Q: The target is a Roadblock/LAMTOR2 domain-containing protein from Asanoa, or possibly one domain of it: MDTDRAIAAALRALREVPDVIGSVLAGPDGLLISSDVDRVEPDTVAAMAAATVGLGRRFAETVGLGLHRETVIQADGGCLVSYAAGAALLTVVAMPQANLALVHHTSRTVAHRLGVLVEELAAQPPGRAPGGNPPPAPPARDPLPRRNTRPTGSGRPSAARS

The starting design is a minibinder of 80 residues: SKKDEKRIRQRAGVRKILKELFAEVDEIIEEYKEKLEEIENSGLGGKDKKKEESKAFAAFVSAMIALTAYYISKLIKVFE

Structure prediction before any mutation:
């Protein structure tokens, strides 16, 4: 089974979990890799999940909680749950009544397999990757207008540290 | 095709917007960390230190909210 078909099969297997209604696999750059959804636009989910998880990861690290594991959004119409899948991101779409413990258990297993498959896809010779996803760009330093200058040093001598 | 051209524009837009978003977020986090270091090196203690830390955190949160709202709005527009 080629890698693209194995990815699609892994996404379809998630529908066997009660109340899971689809899933989307995306790169950290927000670009869609594969999807199995009906009610939502997959490119939009991919982009929004990458934004949400990227901010959540930074939030967790900034407040000292460590590595991001998953992001849960519960809404009246359903749940979106995003997991790390190696360098990629798996977003599972579920009904509001879904058993989240069961969703997490299965989705973490599928996310781990998807991470391996995505690595295999990235390692293939260039002529085999359909659509040619660009590699994830490292965060770039874009010069933006400085909005607020840092306060000029404190009014206290630094020698009073301790 | 027209559909391929639209998809290419959407993919480029998403990548650009997220690259800019995370670059801005990383800058705001770095500015916050630098401000906390300045406070630690200032010799302030007790209530005065906590007051300055609270001000730094409020500025950080305000910048994050404004930035996030701006870029999420741009992402939504990519798919209009």
């Amino acid at each position: 089974m080629d890698t693209d078909r194995a990815i699609a099969a892994a996404l379809r297997a998630l529908r066997e979990v009660p109340d899971v209604i689809g899933s989307v696999l995306a790169g950290p750059d927000g670009l869609l890799i594969s999807s199995d959804v009906d009610r939502v636009e997959p490119d939009t989910v991919a982009a929004m999940a990458a934004a949400t998880v990227g901010l959540g990861r930074r939030f967790a690290e900034t407040v000292g909680l460590g590595l991001h594991r998953e992001t849960v959004i519960q809404a009246d119409g359903g749940c979106l749950v995003s997991y790390a899948a190696g360098a990629a991101l798996l977003t599972v779409v579920a009904m509001p009544q879904a058993n989240l413990a069961l969703v997490h258990h299965t989705s973490r297993t599928v996310a781990h397999r998807l991470g391996v498959l995505v690595e295999e896809l990235a390692a293939q010779p260039p002529g085999r990757a359909p659509g040619g996803n660009p590699p994830p760009a490292p965060p770039a330093r874009d010069p933006l207008p400085r909005r607020n200058t840092r306060p000029t040093g404190s009014g206290r001598p630094s020698a009073a540290r301790s | 095709s027209k559909k391929d051209e639209k998809r290419i524009r959407q993919r480029a837009g998403v990548r650009k917007i997220l690259k800019e978003l995370f670059a801005e977020v990383d800058e705001i986090i770095e500015e916050y960390k630098e401000k906390l270091e300045e406070i630690e090196n200032s010799g302030l203690g007790g209530k005065d230190k906590k007051k300055e830390e609270s001000k730094a955190f409020a500025a950080f949160v305000s910048a994050m909210i404004a930035l996030t709202a701006y870029y999420i709005s741009k992402l939504i527009k990519v798919f209009e």

Where do they meet?

A: The binder's two helices lie against a helical stretch of the target, from D43 to V63, and a loop, from P28 to L32. The target offers small residues such as A47, A51 and G54, hydrophobic ones such as L31, M48, L55 and F59, and the charged D29, D43 and R58. Every structure and binding effect here is computed, and none is measured.

Q: The first trial makes R11I, L18A and D26Q in the binder's first helix. What happens?

A: A large loss is predicted. In the starting design, R11 rests on the target's L31 and hydrogen-bonds to its N133, L18 covers its A51, and D26 forms a salt bridge with its R58. The variant has no reliable pose. It gives up two charges and some hydrophobic bulk at once, so the cause cannot be singled out.

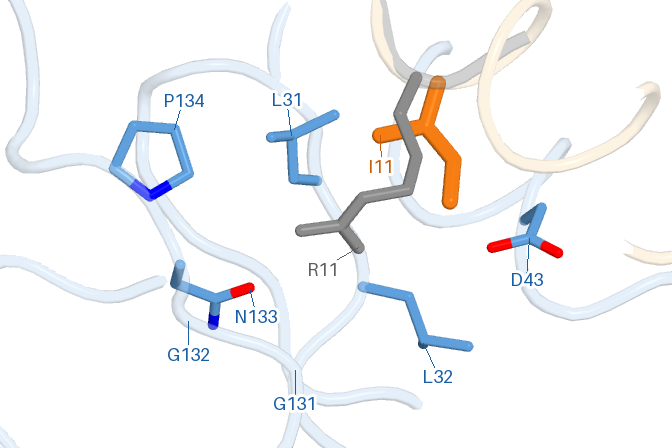
Overlay of R11I near the target's L31 and N133, with the old side chain gray, the new one orange and target residues blue. Only one of the repeated predictions is pictured each time, with dashes for its possible hydrogen bonds; some don't hold up in repeat predictions, and the text doesn't count them.

Q: What about I72D alone, in the second helix?

A: Predicted affinity is about the same, so the starting design remains the current lead. Isoleucine sits against the target's M48, which aspartate only grazes. The binder shifts and its M64 meets the target's F59, perhaps making up for the lost hydrophobic contact.

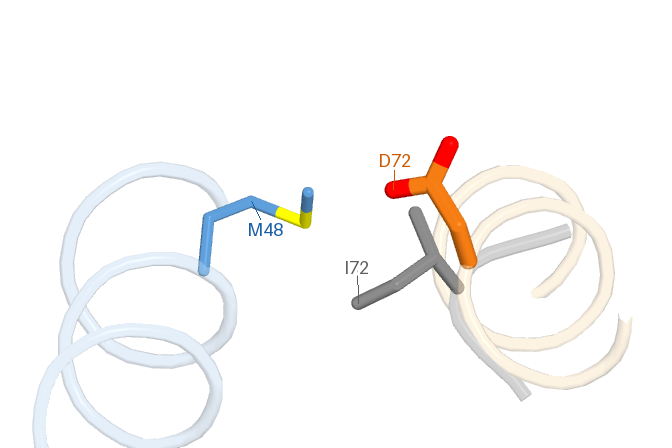
Overlay of I72D beside the target's M48.

Q: And I72D together with L18I and T68S?

A: This is predicted to bind better and becomes the current lead. Where leucine touches the target's A51, the branched I18 reaches its D29 and A50 too. S68 and D72 keep only a faint touch on the target's L55 and M48. As the pose moves, the binder's L21, F57 and F60 gain contacts with the target's A51, V63 and F59, respectively. Since I72D alone makes little difference, the other changes probably matter, but their shares are unknown.

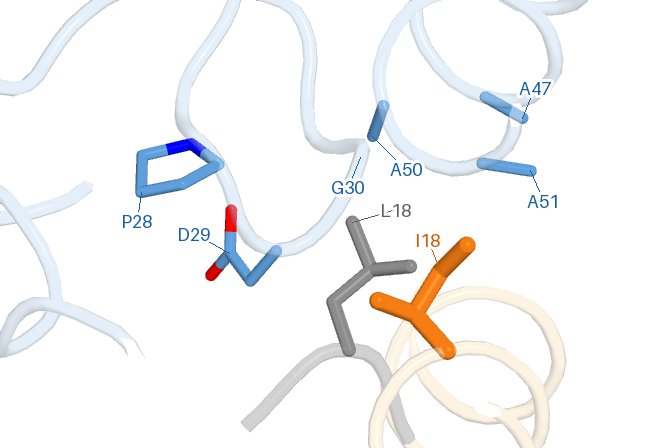
L18I among the target's D29, A50 and A51.

Q: How do D26R, E34D and S68G fare?

A: They are expected to reduce affinity sharply, and no dependable pose emerges. D26R replaces the acidic partner of the target's R58 with a like charge, which may repel it. Glycine at binder position 68, by the target's L55, could also loosen the helix. E34 has no stable target contact to lose.

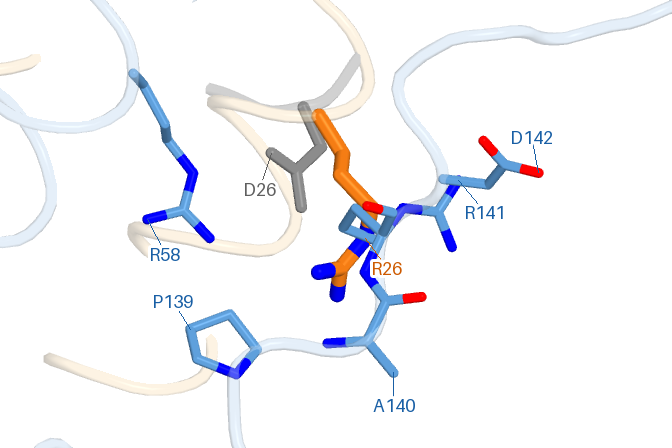
Overlay of D26R near the target's R58 and R141.

Q: Next come E24V, E30K and E34Q, all in the first helix.

A: That combination is predicted to bind more weakly. None of these positions holds a lasting target contact before or after, so the contacts do not explain it. The pose shifts, and removing three negative charges might act indirectly.

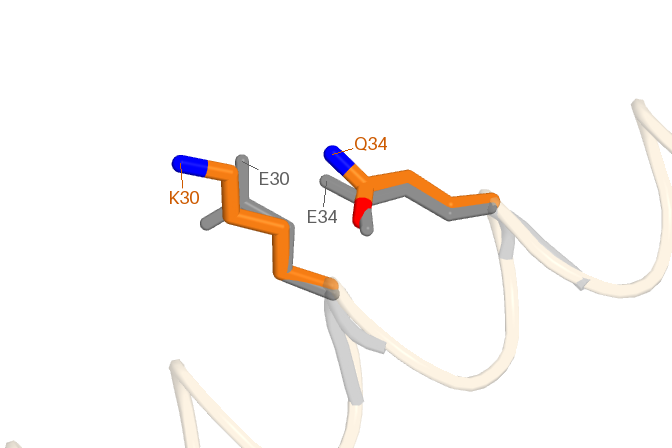
Overlay of E30K and E34Q, with no target residue close enough to draw.

Q: What do R11Q, K50A and I76L do?

A: They bring a predicted gain and are carried forward. Q11 lies against the target's L31, as the arginine does, and binder position 50 stays out of contact. In a shifted pose, L76 reaches the target's M48, which isoleucine does not steadily touch. Leucine suits both a helix and a methionine neighbor, but no trial isolates its contribution.

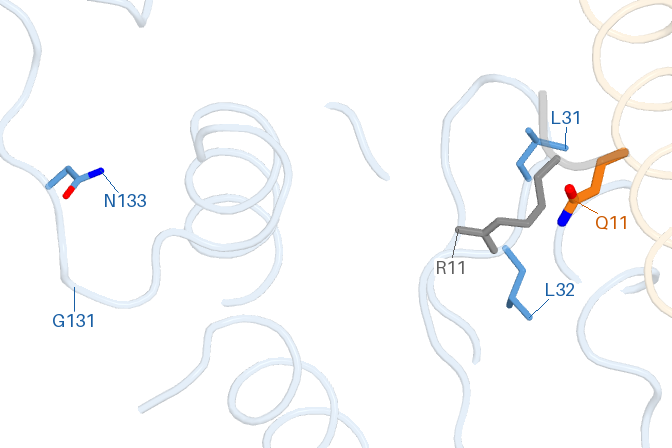
R11Q near the target's L31, L32 and N133.

Q: And N41E, in the first helix?

A: Predicted binding is essentially unchanged, and the current lead stands. The pose moves, but neither asparagine nor glutamate engages the target, which may be why the added charge is tolerated.

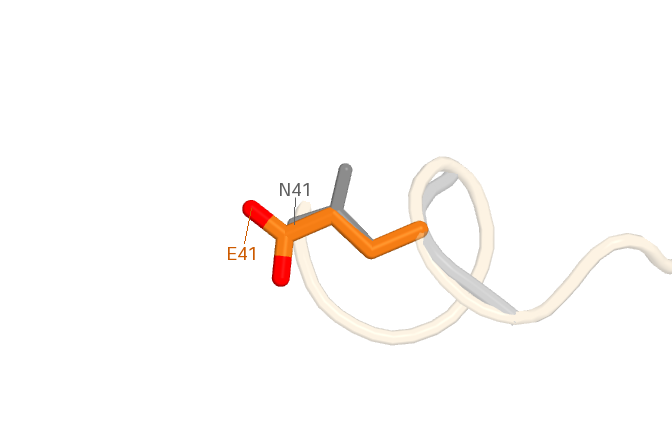
Overlay of N41E, with no target residue within drawing range.

Q: What follows from R7F, K19M and V61A?

A: The design is predicted to bind far worse, with no trustworthy pose. Phenylalanine cannot replace the salt bridge between R7 and the target's D43, a plausible cause. However, V61A also shortens a side chain that brushes the target's F59, and K19M, though out of contact, removes another charge.

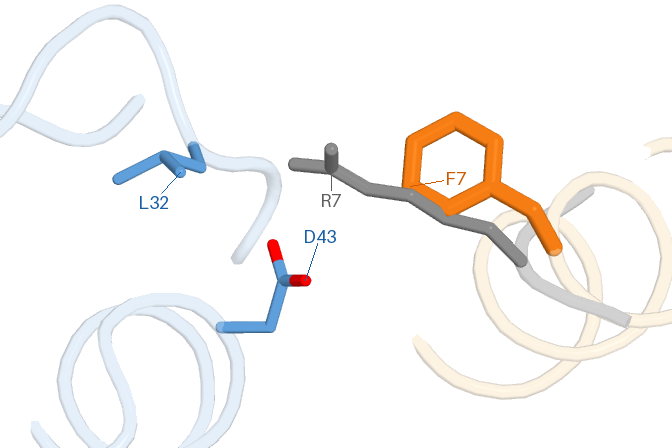
Overlay of R7F near the target's L32 and D43.

Q: What about L76P by itself?

A: It is predicted to diminish binding greatly. L76 lies against the target's M48, and with proline the complex has no convincing pose. Proline lacks the backbone hydrogen that a helix needs, so it may distort the end of the second helix, where the binder's L75 and F79 also meet the target.

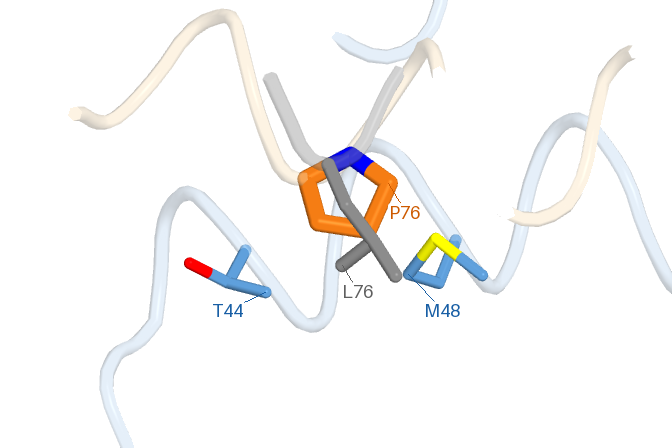
Overlay of L76P near the target's T44 and M48.

Q: And L76P with I8K and I18L?

A: Again the predicted loss is large, and the pose is unresolved. I8 has no regular target contact, while I18L restores the starting residue at the position facing the target's D29, A50 and A51. Proline alone already gives such a loss, so this says little about the other two changes.

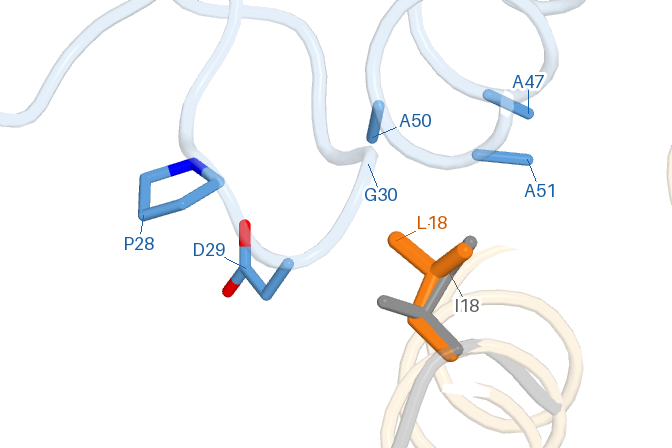
Overlay of I18L near the target's D29, A50 and A51.

Q: How does F22S, in the first helix, turn out?

A: It is expected to reduce affinity substantially. The binder's F22 spreads across the target's A50, A51, G54, L55 and R58, and serine holds none of them. In the shifted pose, the binder's L21 picks up the target's L55 while V25 loses it. Glycine and alanine leave room on a helix surface, which a broad ring probably fills far better than a small polar group.

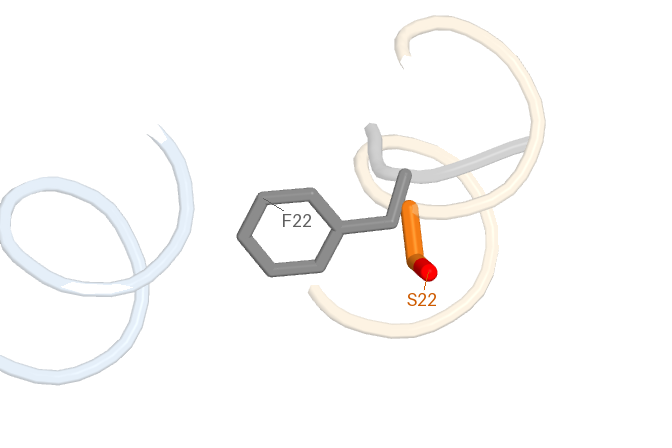
Overlay of F22S, with no target residue near enough to show.

Q: What about R15V, E27K and E30S?

A: They are predicted to diminish binding. R15 forms a salt bridge with the target's D29, whereas valine settles on the target's L31, and the binder's V14 loses that same leucine as the pose moves. Binder positions 27 and 30 stay out of contact. The lost charge pair is a reasonable suspect, though it is not tested alone.

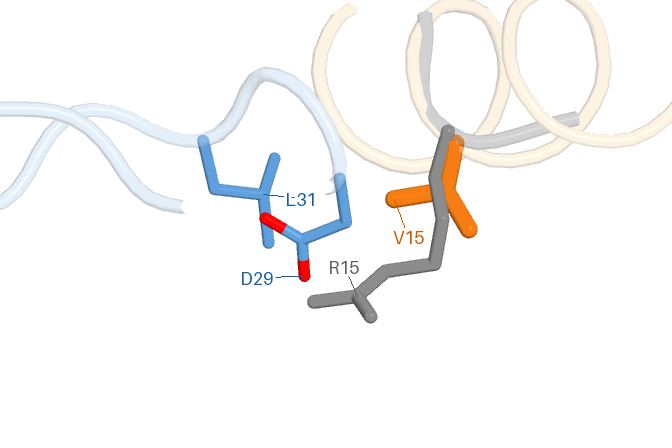
Overlay of R15V near the target's D29 and L31.

Q: And V25A on its own?

A: This is predicted to bind much more tightly and becomes the current lead. Valine presses on the target's L55 and R58, while alanine hardly reaches them. The binder resettles, with its L21 gaining the target's L55 and its F22 letting go of the target's A50. Contacts alone do not explain so large an effect. The smaller side chain may let the helix seat more comfortably, and alanine also favors helical structure.

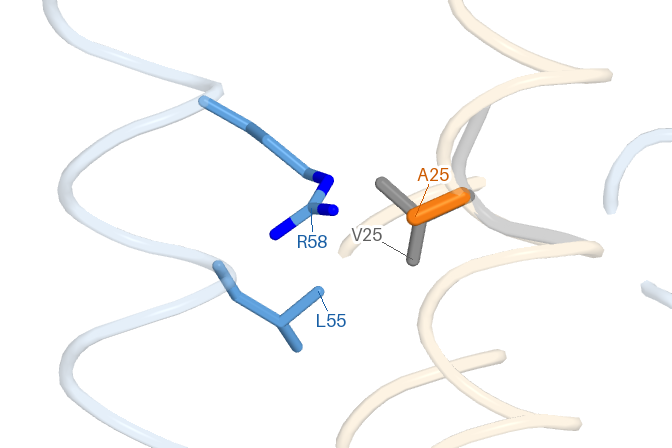
Overlay of V25A beside the target's L55 and R58.

Q: What happens with F22R, D26M and L75F?

A: A steep loss is predicted, with no credible pose. F22R swaps the ring covering the target's A51, G54 and R58 for a positive charge, while D26M removes the salt bridge to that same arginine. L75F adds bulk against the target's A47 and M48. Any could hurt, and the result fits the earlier cost of losing F22.

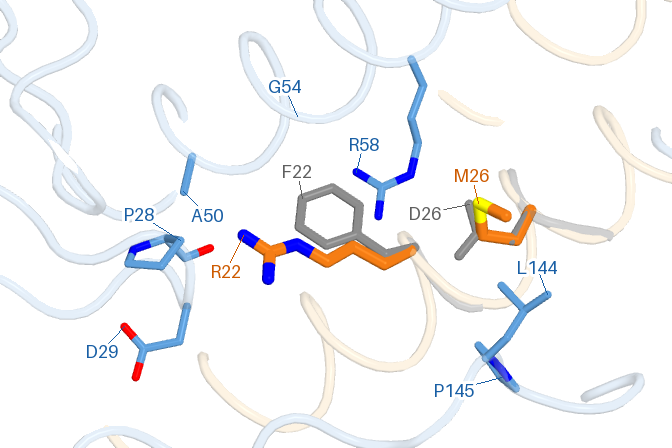
Overlay of F22R and D26M near the target's D29, G54 and R58.

Q: How about R15V with Y32F and Y70M?

A: This variant is predicted to bind worse. Valine again trades the salt bridge with the target's D29 for contact with its L31, and the pose shifts. F32 keeps the tyrosine's contact with the target's T62, and binder position 70 stays clear. Two losses sharing R15V strengthen the case for arginine without proving it.

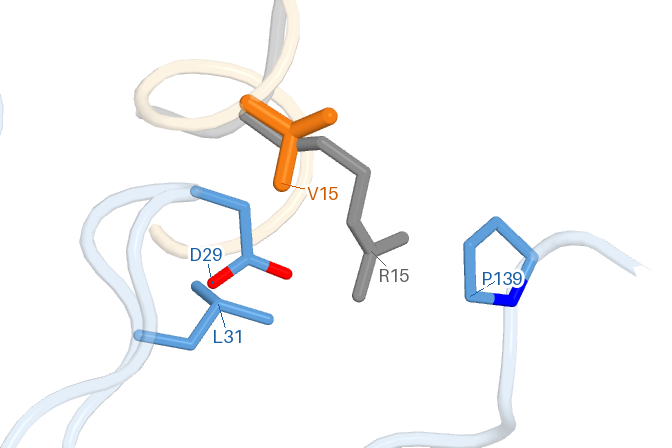
R15V near the target's D29, L31 and P139.

Q: What do Q11W, L21F and M64F give?

A: They are expected to reduce affinity severely, leaving no reliable pose. In the current lead, Q11 meets the target's L31, L21 its A51 and L55, and M64 its F59. Larger, stiffer rings may crowd these already occupied spots, though which one matters is unclear.

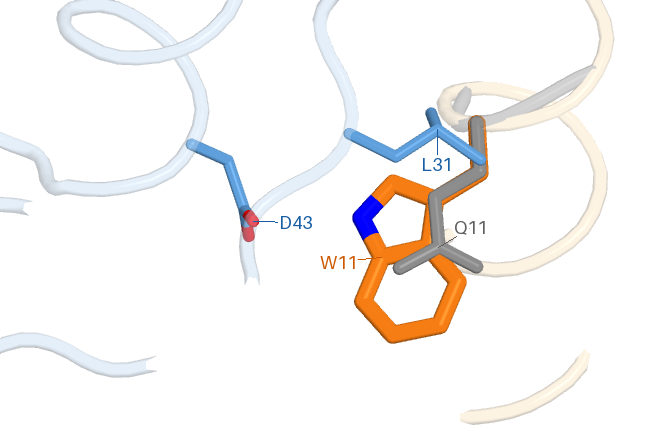
Overlay of Q11W near the target's L31 and D43.

Q: And I18T, E31D and F57L?

A: The outcome is a predicted loss. In a shifted pose, T18 still touches the target's D29 and adds a hydrogen bond to its backbone, but loses the isoleucine's contact with its A51. L57 only skims the target's V63, which phenylalanine covers, and D31 loses a faint contact with its R161. The new hydrogen bond seems not to repay the reduced packing.

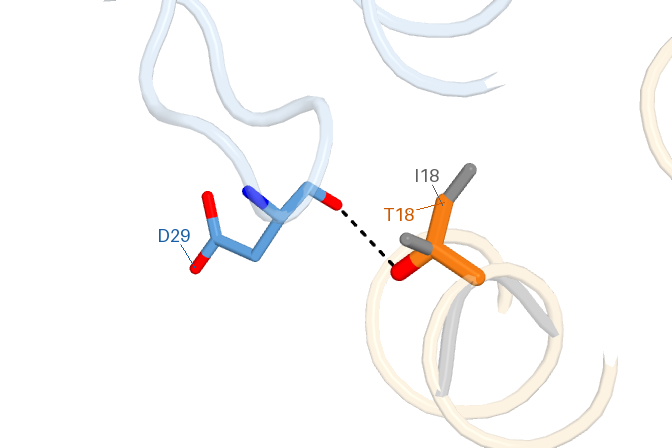
Overlay of I18T beside the target's D29.

Q: What does S54A, in the second helix, do?

A: It makes no clear difference to predicted affinity and is not kept. The pose shifts, but neither side chain makes steady contact with the target, so the hydroxyl appears dispensable.

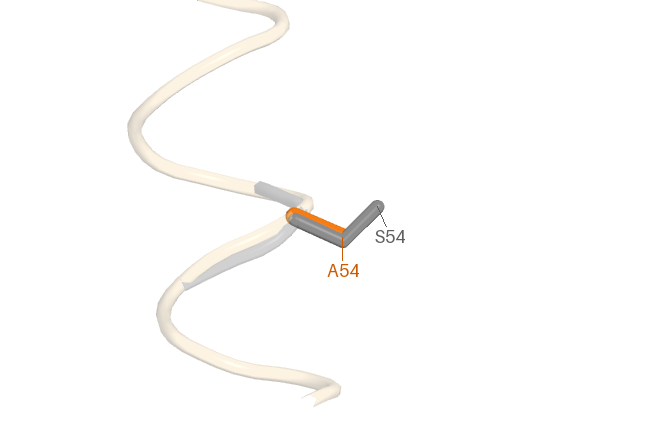
Overlay of S54A, with no target residue close enough to appear.

Q: Which design is best overall?

A: The one carrying R11Q, L18I, V25A, K50A, T68S, I72D and I76L. It is predicted to bind far better than the start, with a confidently modelled interface, although real binding is unknown.

Its sequence is: SKKDEKRIRQQAGVRKIIKELFAEADEIIEEYKEKLEEIENSGLGGKDKAKEESKAFAAFVSAMIALSAYYDSKLLKVFE

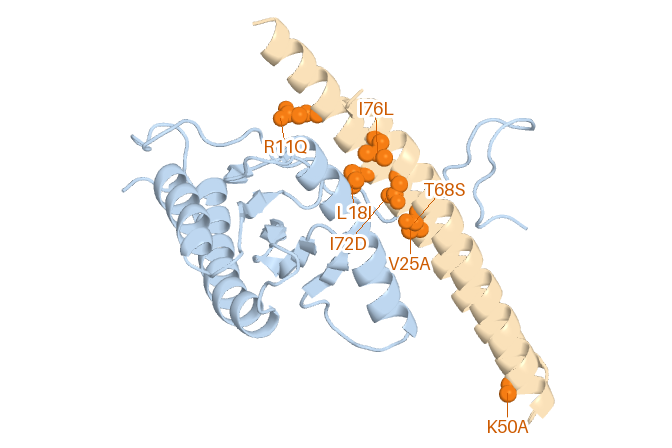
The whole final complex, with the target pale blue, the binder pale orange and side chains that differ from the start as orange spheres.

Q: So what does this target want from a binder?

A: The predictions favor a hydrophobic core of contacts bordered by salt bridges. The clearest evidence is for a broad ring at binder position 22, over the target's A51, G54 and R58, and a small residue at 25. Nearby, the binder's V14, I18 and L21 supply aliphatic packing from the target's loop to its L55. On the second helix, F57, F60, V61 and M64 cover the target's F59, T62 and V63, while L75 and F79 cover its T44, A47 and M48.

The favored designs also pair the binder's R7, R15 and D26 with the target's D43, D29 and R58, respectively, though those are only changed in combinations. The predictions argue against serine at binder position 22 and proline at 76 and, less certainly, against breaking those charge pairs, making position 18 polar, or putting large rings at 11, 21 and 64 together.